Reading a minibinder interface on a Lactococcus DUF4313 protein

The target is a DUF4313 domain-containing protein from Lactococcus, or possibly one domain of it: MNKTITFDGNQLVLTKTTYTHDQSLAVAAETQSKELYAVLTVNLDFPVFDNSQFFDINMYKGKELLELLVKEGIVEKTGMELRSGFVNYPMVTWNL

The starting design is a minibinder of 94 residues: SKEEEIKEGFLDVFDEVQDVLADKVREALAKIPKDDEKKAARYKKRLQKAFNAAYAKSAKLFSEASAKLSSGLEDEAYEKAKKIIDEEFAKVEN

Predicted structure:
């Protein structure tokens, strides 16, 4: 069962997949009509564990979405952030 | 400003610390037991614990060093972080 959230006026379905390059976790949010709302993860040049992946904090309303996901128990912050350019991307554990 | 340059120097060196940490994680991931899912799970928990501790201690070290706003302390902080990382990752092997 895919988890759903309500965010920014949308009902979003969260789906797990993998990045082809390294088979690491990727998470996308889609609308009810199966249109891509956003890819919530970012594949950085840093090794991640099973259900861990960097959250794309730089996306539109990324900070607010992260707070919602934490509140809902969908993600847990690991405490690690990776600087890439001028953005510090948080590594989170995904409970999907 | 000079303060901004000093802080950016610490951030640049901390990026190098994160590269060292990444190499240690990759080495450890290559050693995950492949023949027993319970052994693999226990190994991954030890790895996660070691990683979290190494990162937290290194980040705190650099934050404190950077706050002194004294150029030239980056190399000492780097060497201390490498030692922290080595110490924490030694715990993954038993």
């Amino acid at each position: 069962m895919n988890k759903t959230i309500t965010f920014d006026g949308n009902q979003l379905v969260l789906t797990k997949t993998t990045y082809t390059h390294d088979q690491s976790l990727a998470v996308a949010a889609e609308t009810q009509s199966k249109e891509l709302y956003a890819v919530l993860t970012v594949n950085l040049d840093f090794p991640v564990f099973d259900n861990s992946q960097f959250f794309d904090i730089n996306m539109y309303k990324g900070k607010e979405l992260l707070e919602l996901l934490v509140k809902e128990g969908i993600v847990e912050k690991t405490g690690m952030e990776l600087r890439s350019g001028f953005v510090n991307y948080p590594m989170v554990t995904w409970n999907l | 400003s000079k303060e901004e340059e000093i802080k950016e120097g610490f951030l640049d060196v901390f990026d190098e610390v994160q590269d060292v940490l990444a190499d240690k994680v990759r080495e450890a991931l290559a050693k995950i037991p492949k023949d027993d899912e319970k052994k693999a799970a226990r190994y991954k928990k030890r790895l996660q614990k070691a990683f979290n501790a190494a990162y937290a201690k290194s980040a705190k070290l650099f934050s404190e060093a950077s706050a002194k706003l004294s150029s030239g302390l980056e190399d000492e902080a780097y060497e201390k972080a490498k030692k922290i990382i080595d110490e924490e990752f030694a715990k993954v092997e038993n």

The site spans loops and strands of the target. One loop presents the hydrophobic F46, P47 and F49 between the acidic D45 and D50. A second stretch runs from the loop residues T78, G79 and M80 into a strand carrying E81, L82 and R83, with the strand residues S52, M91 and T93 also in the site. The binder's first helix reaches from target R83 to the F49 loop, and its second helix meets that loop and the surface around target M80.

Every structure and outcome here is computed, and nothing has been measured. Each candidate is compared with the template, meaning the best design so far, which at first is the starting design.

The first candidate carries Q48K on the binder's second helix, where the glutamine rests against target F49. It is far superior by the score and becomes the template. The lysine keeps that contact and forms a salt bridge with target D50, which binder K44 gives up. A likely reason for the gain is that one side chain now offers both a hydrocarbon stem for the ring and a positive tip for the acid.

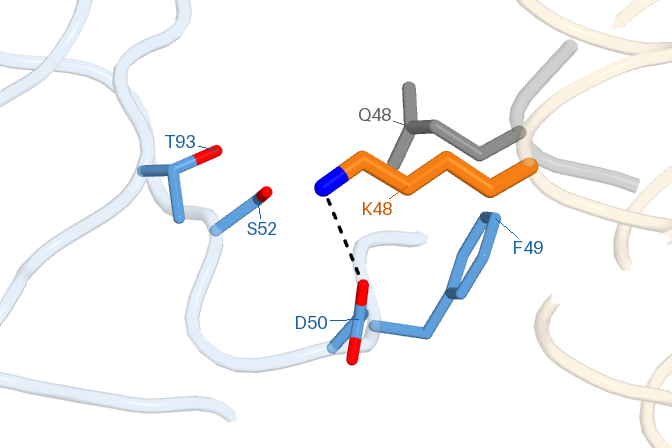
Q48K is shown near target F49, D50, S52 and T93, with the old side chain in gray, the new one in orange and target residues in blue. In every panel, a dashed line is a polar contact in that particular model; a bond that most other predictions lack is treated as absent in the text.

L21M changes a leucine on the first helix that touches target F46. The score is essentially unchanged, so the template stays. Methionine finds no steady partner on the target, which suggests that this contact contributes little by itself.

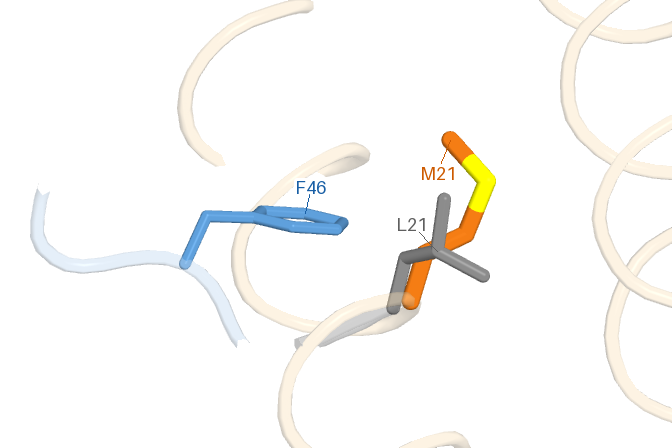
L21M is shown beside target F46.

N52L replaces an asparagine on the second helix that has no lasting contact with the target. The edit is expected to enhance affinity, and the template now carries Q48K/N52L. Leucine settles against target T78, while binder K48 gains a hydrogen bond to target T93. The nonpolar side chain probably helps by covering more surface, for which threonine's methyl group is a suitable partner.

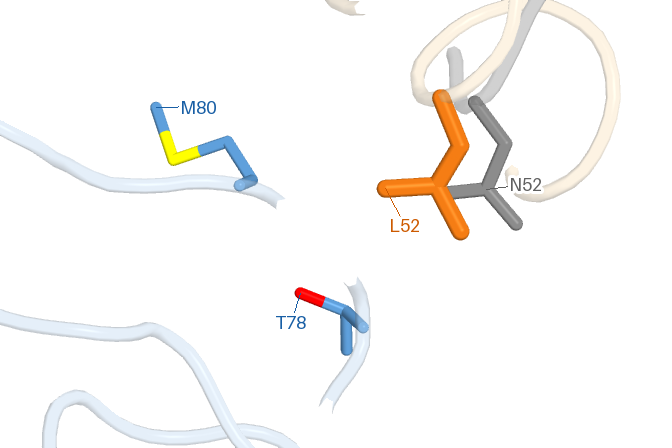
N52L is shown with target T78 and M80.

E8L removes a glutamate on the first helix that forms a salt bridge with target R83. The candidate is level with the template and is set aside. Leucine makes no stable contact, but binder D12 and D15 still pair with the arginine and may make the glutamate redundant.

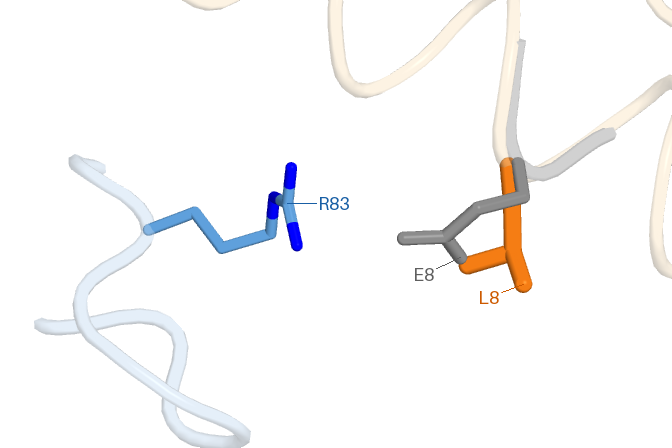
E8L is shown near target R83.

Further along that helix, R26K swaps out an arginine that pairs with target D45 and leans on P47. Predicted affinity hardly moves, and the template is kept. Lysine holds on to the proline but loses the salt bridge, so that charge pair appears dispensable.

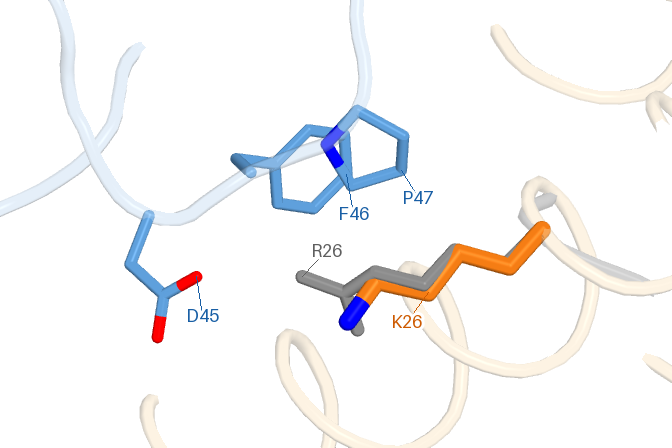
R26K is shown with target D45, F46 and P47.

V25L enlarges a first-helix valine that sits against target P47 and F49. Neither version is superior by the score, and valine stays. Leucine touches the same residues while its neighbors rearrange: among other shifts, binder F51 gains contact with target F49, binder L29 loses it, and binder L21 leaves target F46. The extra bulk seems to redistribute the packing without improving it.

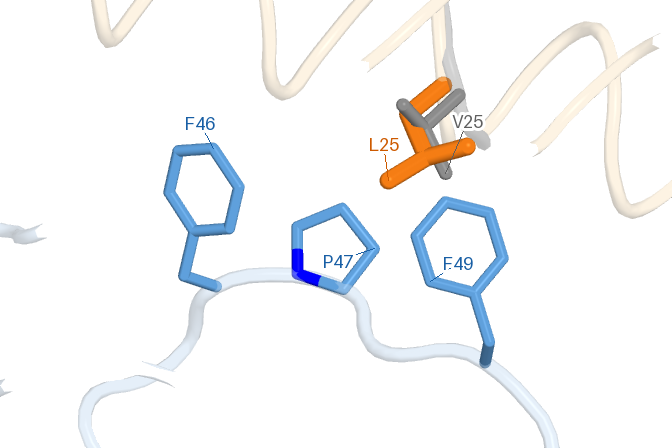
V25L is shown against target F46, P47 and F49.

K48T shortens the binder lysine that now lies along target F49 and D50, forms a salt bridge with D50 and hydrogen bonds to T93. No real change in affinity is expected, and the edit is not adopted. Threonine only grazes target F49. However, binder K44 resumes its salt bridge with D50, and binder K44 and F51 both meet F49. These neighbors may compensate, even though binder V25 loses target F49 and binder F51 loses target F46.

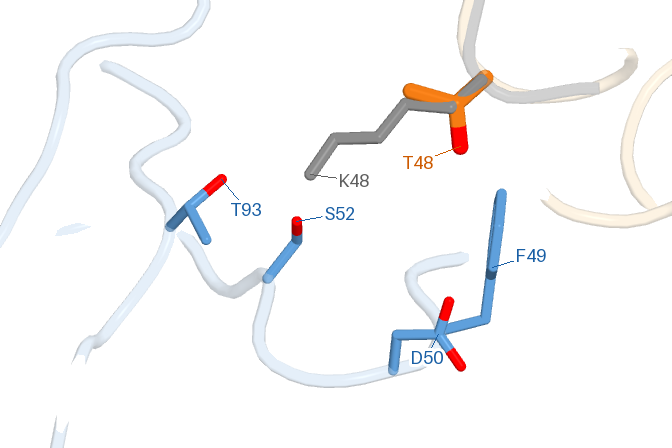
K48T is shown with target F49, D50, S52 and T93.

K48L puts a purely hydrophobic residue in place of the same lysine, with its links to target F49, D50 and T93. This candidate is inferior by the score, so lysine remains. Leucine keeps only the F49 contact, and binder K44 again pairs with target D50. Lost polar bonds cannot be the whole explanation, since threonine loses them too. Perhaps the smaller threonine lets neighbors close in on F49 in a way that leucine and the original glutamine do not.

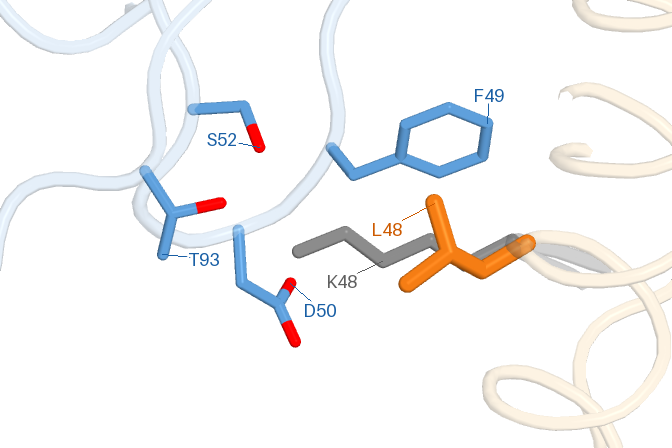
K48L is shown with target F49, D50, S52 and T93.

E8D keeps the charge of the binder glutamate that pairs with target R83 but shortens its reach. The result is a tie, which leaves the template in place. Aspartate has no consistent target contact, again suggesting that this salt bridge can be spared.

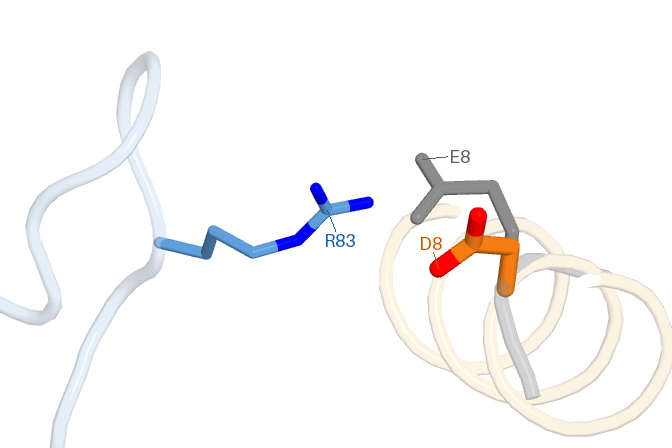
E8D is shown near target R83.

E8Q keeps the length of that glutamate while removing the charge it offers target R83. The score stays about where it was, and so the glutamate is retained. Glutamine only brushes the arginine. With leucine, aspartate and glutamine all tolerated, binder position 8 seems to matter little.

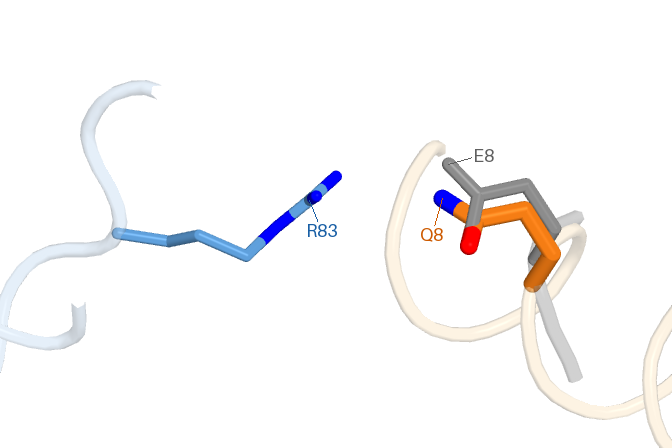
E8Q is shown beside target R83.

L11D puts an acid in place of a first-helix leucine that lies against target R83. Affinity is predicted to be much the same, and the edit is dropped. Aspartate makes only slight contact and forms no salt bridge. An arginine already flanked by acids may have little use for another.

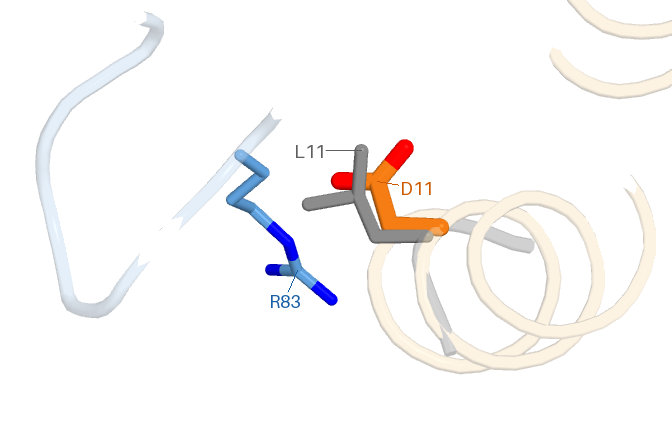
L11D is shown next to target R83.

L29I changes the branching of a first-helix leucine in contact with target F49. The candidate matches the template without replacing it. Isoleucine meets the same ring, so either hydrophobic shape appears to serve.

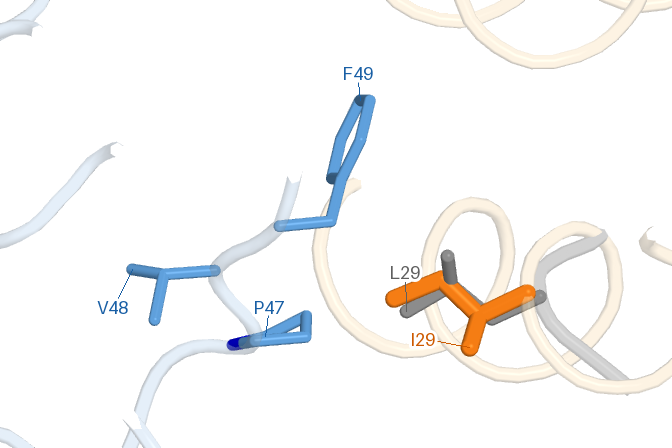
L29I is shown with target P47, V48 and F49.

D12Y brings an aromatic ring to the first helix, replacing an aspartate that forms a salt bridge with target R83. By the score there is little to choose between them, and aspartate stays. Tyrosine skims the arginine, and binder E8 loses its salt bridge as well. Binder D15 keeps its own, which may be enough.

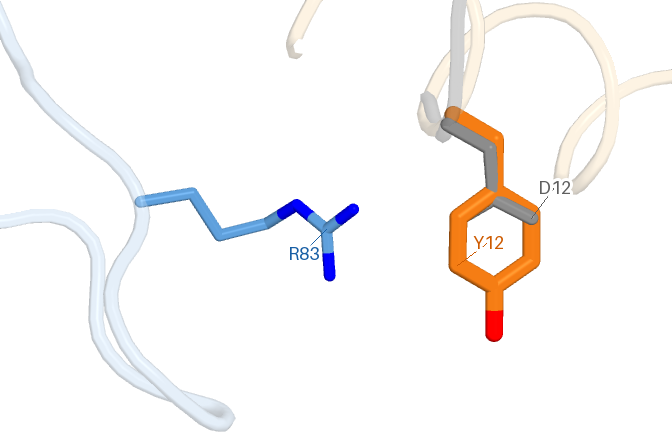
D12Y is shown near target R83.

Y55K replaces a second-helix tyrosine that rests on target M80 and hydrogen bonds to the backbone of E81. The edit is expected to reduce affinity sharply and is rejected. The prediction cannot place this binder on the target reliably, so there are no new contacts to interpret. Plausibly, a flexible, charged chain substitutes for neither the ring nor the hydroxyl it holds in position.

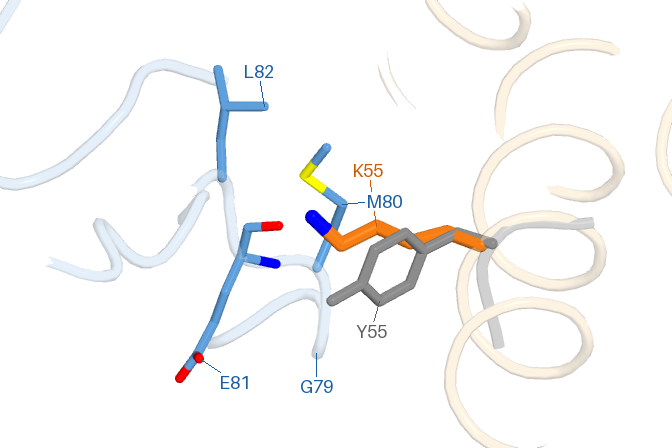
Y55K is laid onto the earlier design's pose, beside target G79, M80, E81 and L82.

F51R introduces a charge on the second helix, where phenylalanine nestles among target F46, M80 and M91. The candidate scores about the same as the template, which is kept. Arginine touches both methionines and trades F46 for F49. Nearby, binder K44 engages target F49 and D50, binder L52 shifts from target T78 to G79, and binder K48 loses its bond to target T93. Arginine's long stem and flat head may stand in for the ring, helped by these adjustments.

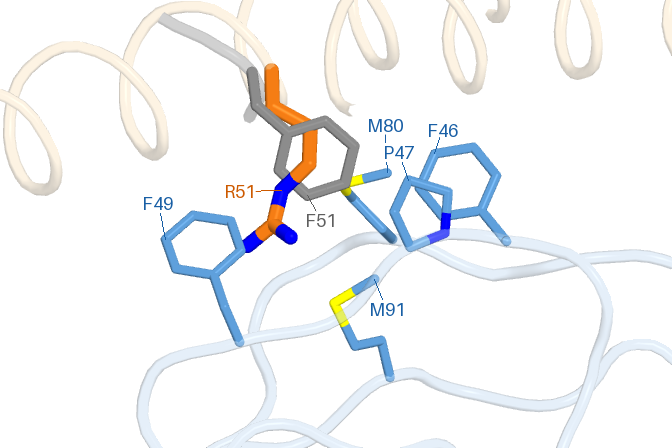
F51R is shown among target F46, P47, F49, M80 and M91.

Y55L places an aliphatic side chain where the binder tyrosine meets target M80 and the E81 backbone. It proves inferior by the score, and tyrosine is retained. Leucine still contacts the methionine but cannot make the hydrogen bond. The setback is smaller than with lysine, suggesting that hydrophobic contact does part of the job and that tyrosine's ring or hydroxyl does the rest.

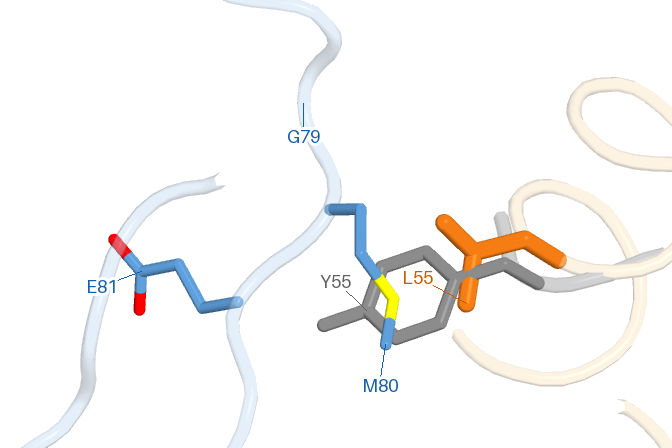
Y55L is shown with target G79, M80 and E81.

F51Y adds a hydroxyl to the binder ring that touches target F46, M80 and M91. Expected affinity holds steady, and the template stands. Tyrosine keeps those contacts and reaches target F49 too, but binder V25 loses F49 and binder K48 loses its salt bridge with target D50. Binder K44 and Y55 pick up some contact, so gains and losses may cancel.

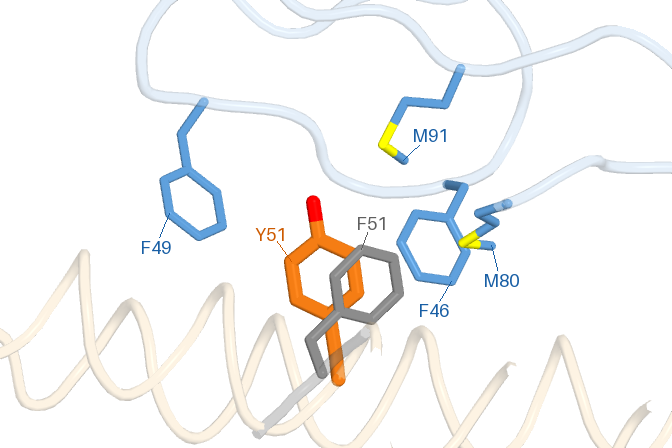
F51Y is shown among target F46, F49, M80 and M91.

The best design overall carries Q48K/N52L and is far superior to the start by the score, with a confidently predicted interface. Its sequence is: SKEEEIKEGFLDVFDEVQDVLADKVREALAKIPKDDEKKAARYKKRLKKAFLAAYAKSAKLFSEASAKLSSGLEDEAYEKAKKIIDEEFAKVEN

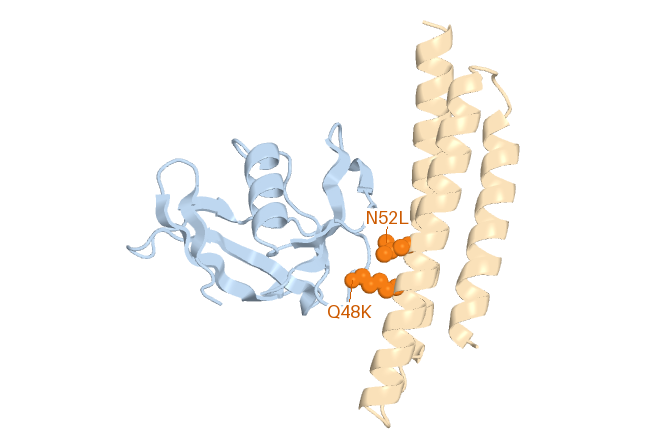
The whole final complex has the target in pale blue and the binder in pale orange, with the Q48K/N52L side chains as orange spheres.

The predictions favor a binder whose second helix is well fitted to the target's F49 loop and the surface around M80. At binder position 55 they favor tyrosine, which covers target M80 and bonds to the E81 backbone. At position 52 they favor leucine over asparagine, for nonpolar contact near target T78. At position 48 they favor lysine, which spans target F49 and D50, although threonine does about as well. Binder position 51 accepts phenylalanine, tyrosine or arginine, all large side chains that reach target M80 and M91.

The first helix is more forgiving. Similar hydrophobic residues can be exchanged at binder positions 21, 25 and 29, and none of the single edits facing target R83 or D45 changes predicted affinity appreciably, though that does not show that all those contacts could go at once. The choices to avoid in the binder are glutamine or leucine at 48, asparagine at 52, and leucine or especially lysine at 55.